Engineer: The target is an exonuclease domain-containing protein from unclassified Candidatus Peregrinibacteria.

Target sequence: MNLEQLKQAIQFGIPFIVLDTETTGLEPGGIIEIAAQKIRGGQVVDEFHSIVNPDCQIEEGATFWHGLTFDMIQRQGRLVAEVMPDFVKFCGNVTLVGHNIDFDLKFINHHLKNLGLALLKNPTVDTLVLARKYISLGISNNKLSTIAEHFGISSDGAHRAMKDVTMTKEVFLRMINR

Starting binder sequence: MDEEKKKAAEEAKKLGFSLNENGELGLEEDPNASMEEVVKAFLSLSKEQQEKLIKLSEIFSKERAEALRKLAEENQ

Analyst: All structures and binding effects here are computed rather than measured, so they may be mistaken.

Engineer: True or false: with Ala67Gly, the binder no longer binds as well as the starting sequence.

Analyst: True, predicted binding is far weaker. Ala67, in the binder's fourth helix, rests against target Gln8, Gln11 and Phe12, while the glycine design has no reliable placement. Losing the methyl group probably costs both packing and helix stability.

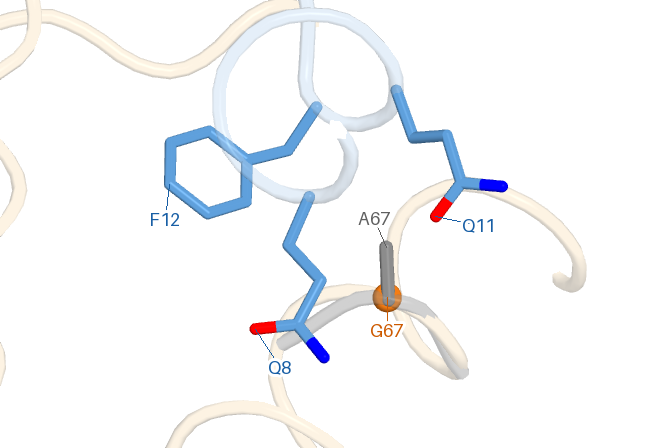
Ala67Gly beside target Gln8, Gln11 and Phe12, with the old side chain gray, the new one orange and target residues blue. Here and below, any dashes link polar atoms that lie close in one sampled model; the text counts only contacts that most of the models share.

Engineer: Assess whether Asn22Lys+Leu25Ile+Glu74Tyr damages binding.

Analyst: It does; predicted binding suffers badly. In the parent sequence, loop residue Asn22 has no steady contact, strand residue Leu25 hydrogen-bonds through its backbone to target Phe12 and Arg40, and Glu74 sits near the like-charged target Glu4. The design docks too uncertainly to show what causes the loss.

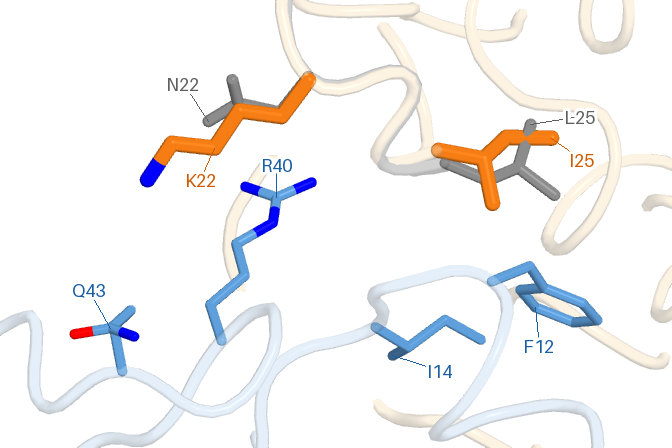
Leu25Ile and Asn22Lys with target Phe12, Ile14, Arg40 and Gln43.

Engineer: Does Ser34Asn weaken or strengthen binding?

Analyst: It weakens it, by prediction. Loop residue Ser34 touches target Pro123. Asparagine also reaches target Val94 and hydrogen-bonds to Asn93's backbone, but binder Asn32 loses its hold on Val94, and binder Leu25 its bond to target Arg40. The added contacts seem to displace more useful ones.

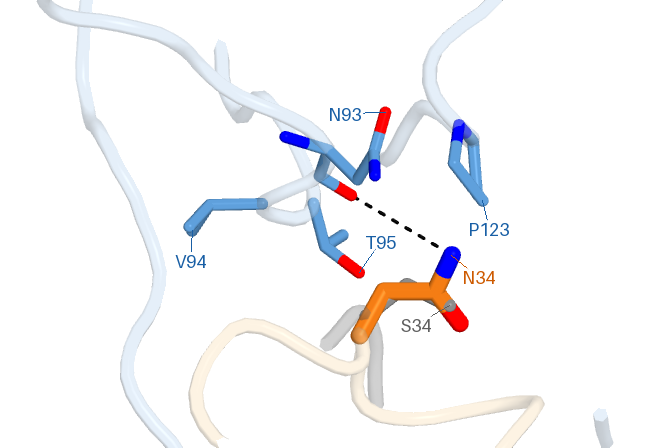
Ser34Asn with target Asn93, Val94, Thr95 and Pro123.

Engineer: True or false: Asn32Val+Arg64Ser+Lys70Met leaves the binder worse than the parent sequence.

Analyst: True, predicted binding falls sharply, with no dependable docking. In the parent, Asn32 pairs backbones with target Val94, Arg64 hydrogen-bonds to target Gln11's backbone and covers Phe12, and Lys70 lies against target Gln8. Serine is probably too short to replace arginine, though the three effects are inseparable.

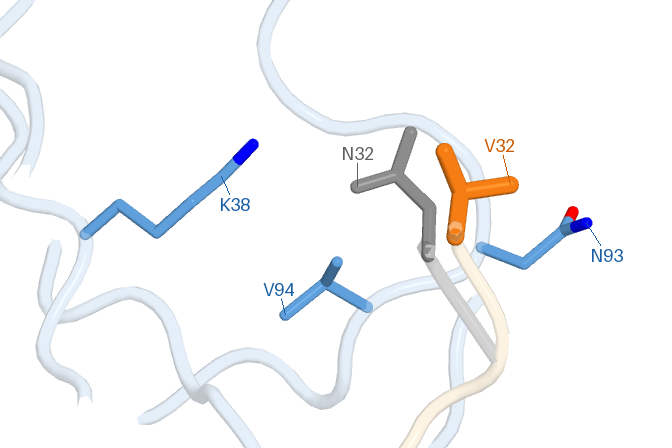
Asn32Val, laid onto the parent's pose, with target Lys38, Asn93 and Val94.

Engineer: Assess whether Lys55Glu harms binding.

Analyst: It doesn't; predicted binding is stable. Neither residue at this third-helix position steadily touches the target, which may explain why reversing the charge matters little. The parent sequence stays.

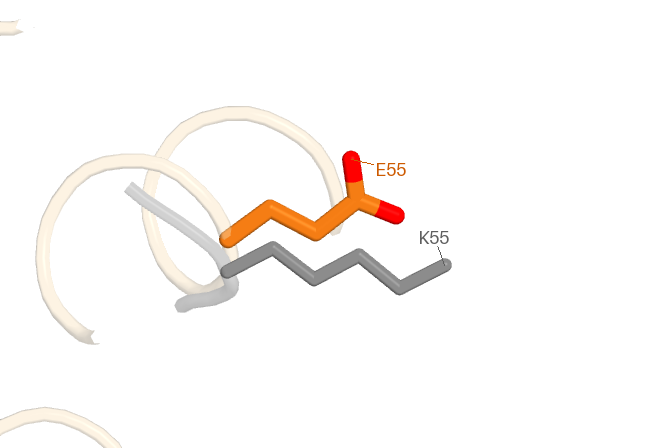
Lys55Glu, with no target residue close enough to draw.

Engineer: Does Leu68Ala weaken or strengthen binding?

Analyst: It greatly strengthens predicted binding. Alanine, like leucine, touches target Phe12 from the fourth helix. Binder Ser57 now meets that ring as Leu71 leaves it, and binder Leu25 gains target Ile14. The smaller side chain plausibly lets the binder settle more closely around Phe12. This becomes the parent sequence.

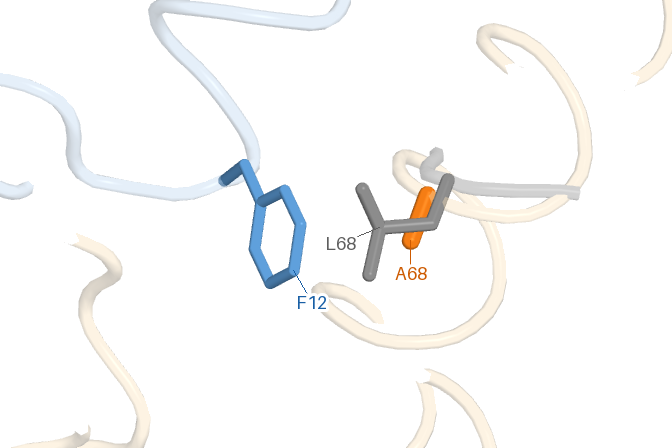
Leu68Ala with target Phe12.

Engineer: True or false: with Glu37Arg+Arg64Tyr+Leu71Phe, the binder falls short of the parent sequence.

Analyst: True, it is predicted to bind far less well and finds no convincing position. In the parent, Glu37 only grazes target Asn93, Arg64 holds target Gln11 and Phe12, and Leu71 lies against target Gln5 and Gln8. Two new rings may crowd that target helix, but no substitution is isolated.

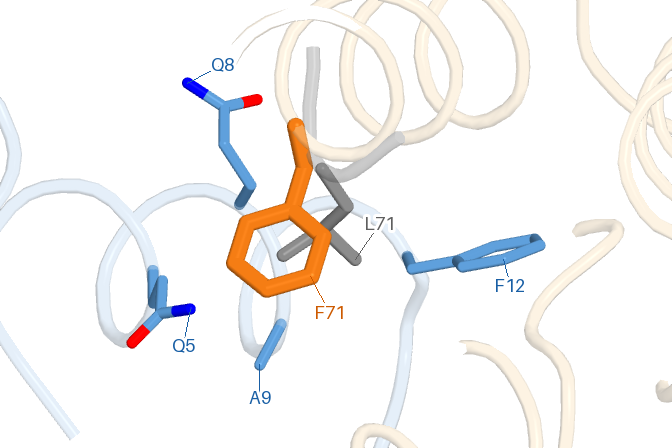
Leu71Phe, laid onto the parent's pose, with target Gln5, Gln8, Ala9 and Phe12.

Engineer: Assess whether Met35Pro+Ser57Tyr+Arg64Leu damages binding.

Analyst: It does, severely, in the prediction, leaving the docking unresolved. Met35, in the binder's second helix, nestles among target Met1, Leu6, Ile10, Ile14 and Phe16, with a backbone hydrogen bond to Thr95. Proline lacks both its reach and a backbone NH. Tyr57 might also crowd target Phe12, and Leu64 cannot form arginine's side-chain hydrogen bonds.

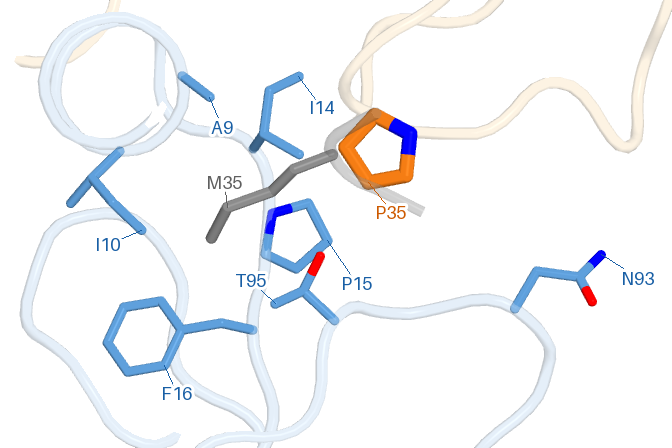
Met35Pro with target Ile10, Ile14, Phe16 and Thr95.

Engineer: On the current parent sequence, does Asn22Lys+Leu25Ile+Glu74Tyr weaken or strengthen binding?

Analyst: It strengthens predicted binding, and all three are carried forward. Lys22 makes no steady contact, and Ile25 keeps leucine's contacts with target Phe12, Ile14 and Arg40. Tyr74 retains the hydrogen bond to target Asn2 and lies against Asn2 and Gln5 instead of Glu4. Removing an acid near Glu4 may help, though credit belongs to the set. These same substitutions fared badly with Leu68 present, so their value depends on the surrounding sequence.

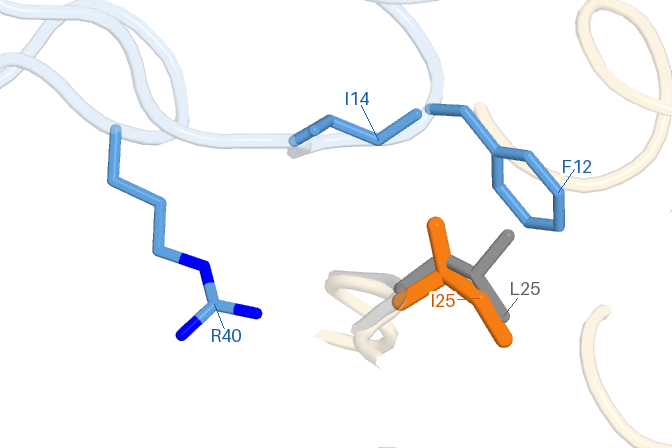
Leu25Ile with target Phe12, Ile14 and Arg40.

Engineer: True or false: with Ser34Pro, the binder no longer matches the parent sequence.

Analyst: True, expected binding is much weaker. Proline still touches target Pro123 and rests against Asn93, but the backbone hydrogen bonds from binder positions 34 and 32 to Asn93 disappear. Given the asparagine result too, this loop seems to need a small residue that leaves its backbone pairing undisturbed.

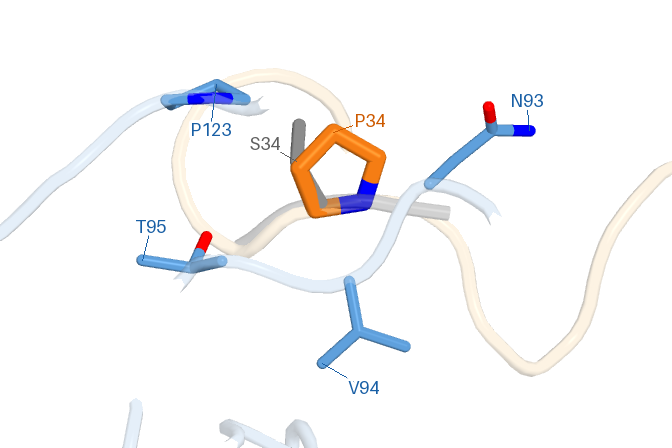
Ser34Pro with target Asn93, Val94, Thr95 and Pro123.

Engineer: Assess whether Met35Pro+Val38Gln+Arg64Leu hurts binding.

Analyst: It does; predicted binding drops steeply, and no credible complex emerges. Besides removing the Met35 and Arg64 side chains again, it puts polar glutamine where Val38 meets the hydrophobic target Ile14. Any of the three could be responsible.

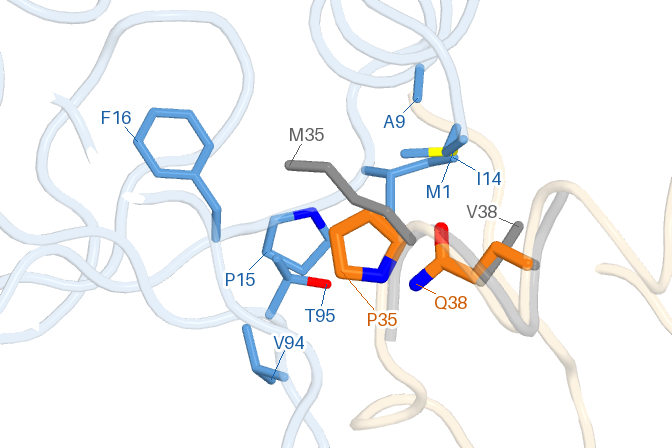
Met35Pro and Val38Gln, laid onto the parent's pose, with target Met1, Ile14, Phe16 and Thr95.

Engineer: Does Gly23Tyr+Glu24Ser+Glu36Ala weaken or strengthen binding?

Analyst: It weakens predicted binding greatly. Gly23 brushes target Phe12, whereas tyrosine finds no steady partner. Ser24 replaces a salt bridge to target Arg40 with a hydrogen bond. Ala36 gives up target Pro123 and scarcely reaches Met1. Binder Ile25 also switches its backbone pairing from target Phe12 to Gly13 and loses Arg40, suggesting that the strand slips.

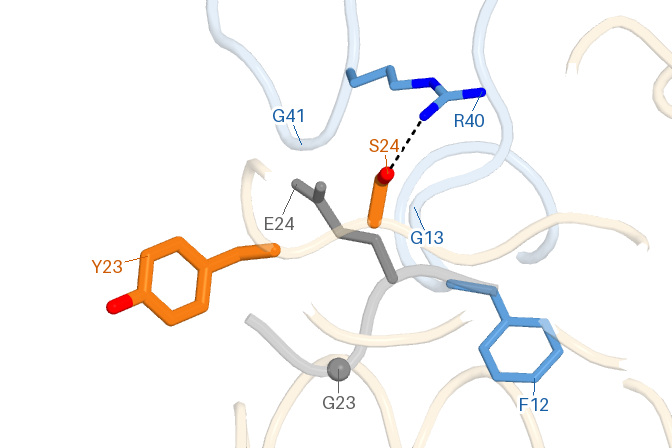
Glu24Ser and Gly23Tyr with target Phe12, Gly13, Arg40 and Gly41.

Engineer: True or false: Gly26Phe makes the binder worse than the parent sequence.

Analyst: True, it is modelled to bind less well. Glycine hardly touches target Arg40, and phenylalanine packs against it. However, binder Glu24 loses its salt bridge to Arg40, and Ile25 its backbone bond to target Phe12. The ring apparently disrupts more than it contributes.

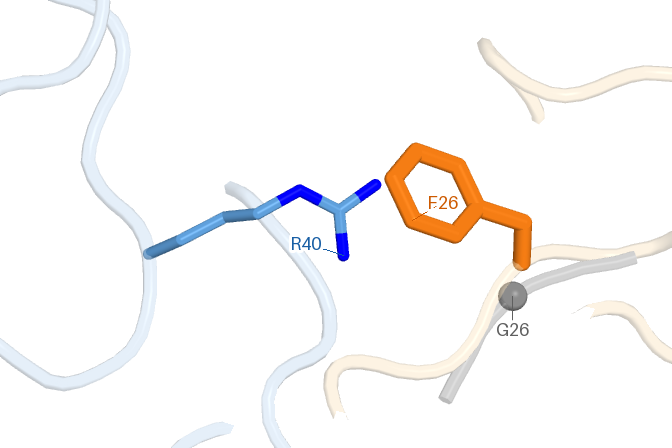
Gly26Phe with target Arg40.

Engineer: Assess whether Glu37Tyr+Lys70Thr+Tyr74Thr damages binding.

Analyst: It doesn't; predicted binding holds steady. Tyr37 drops a marginal contact with target Asn93, Thr70 still meets target Gln8, and Thr74 hydrogen-bonds to target Gln5 instead of Asn2. Binder Ala67 loses some packing while Ser57 regains target Phe12. These positions look tolerant, but the parent sequence stays.

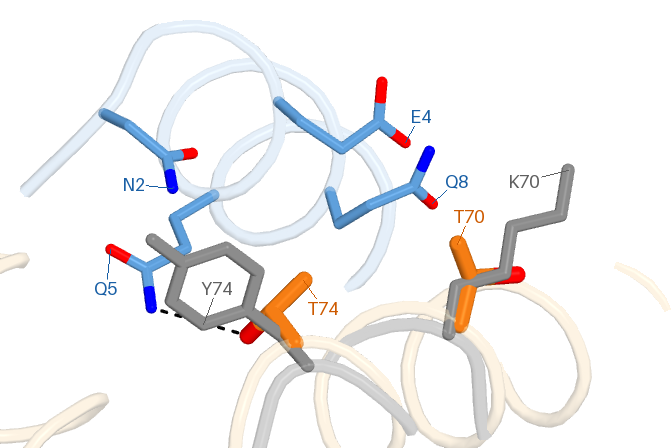
Tyr74Thr and Lys70Thr with target Asn2, Glu4, Gln5 and Gln8.

Engineer: Does Asp30Ala+Asn32Tyr+Ala67Thr weaken or strengthen binding?

Analyst: Predicted binding weakens drastically, with no trustworthy placement. In the parent, Asp30 hydrogen-bonds to target Asn93, while Asn32 bonds to target Lys38 and pairs backbones with Asn93 and Val94. The substitutions could disrupt that polar network, and branched threonine may fit poorly in Ala67's place against the target helix. Their shares are unknown.

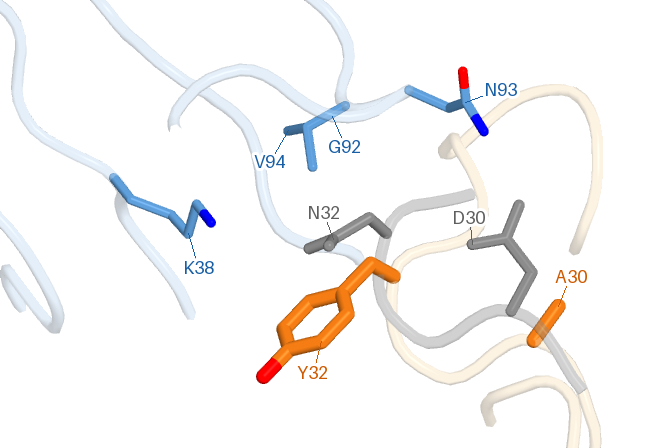
Asn32Tyr and Asp30Ala with target Lys38, Gly92, Asn93 and Val94.

Engineer: True or false: with Asn32Asp, the binder no longer binds as well as the parent sequence.

Analyst: False; it is predicted to bind about as well. Similarly shaped aspartate keeps the backbone pairing with target Asn93 and Val94, touches Gly92 and turns the hydrogen bond to Lys38 into a salt bridge. The charge brings no clear gain, so the parent sequence stays.

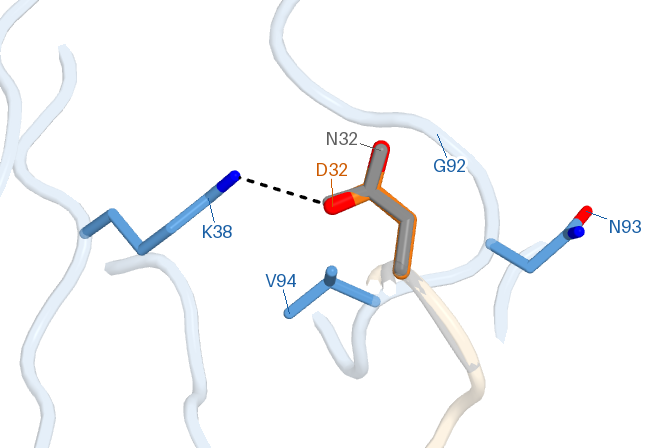
Asn32Asp with target Lys38, Gly92, Asn93 and Val94.

Engineer: Which design is best overall?

Analyst: The one carrying Asn22Lys+Leu25Ile+Leu68Ala+Glu74Tyr, which is predicted to bind far better than the start, with a confidently modelled interface.

Final binder sequence: MDEEKKKAAEEAKKLGFSLNEKGEIGLEEDPNASMEEVVKAFLSLSKEQQEKLIKLSEIFSKERAEAARKLAEYNQ

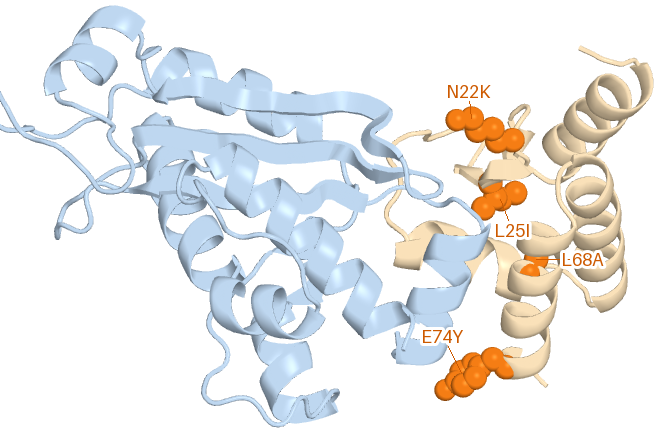
The whole final complex, with the target pale blue, the binder pale orange and side chains that differ from the start as orange spheres.

Engineer: What does this target want from a binder?

Analyst: Around target Phe12, the predictions favor small side chains: alanine over leucine at binder position 68, and alanine over glycine at 67. They favor a binder strand with Glu24 paired to target Arg40, an aliphatic residue at 25 whose backbone bonds to target Phe12 and Arg40, and glycine at 26. Along target Asn93 and Val94, they favor a loop with asparagine or aspartate at 32 and serine at 34.

Binder Met35 and Val38 cover the target's hydrophobic patch around Ile14, and Arg64 holds target Gln11's backbone. These look worth keeping, although they change only in combinations. Binder positions 37, 55, 70 and 74 appear more forgiving.

The predictions argue against proline at 34 or 35, and against added bulk that gains a contact at the expense of existing backbone hydrogen bonds or the salt bridge to target Arg40.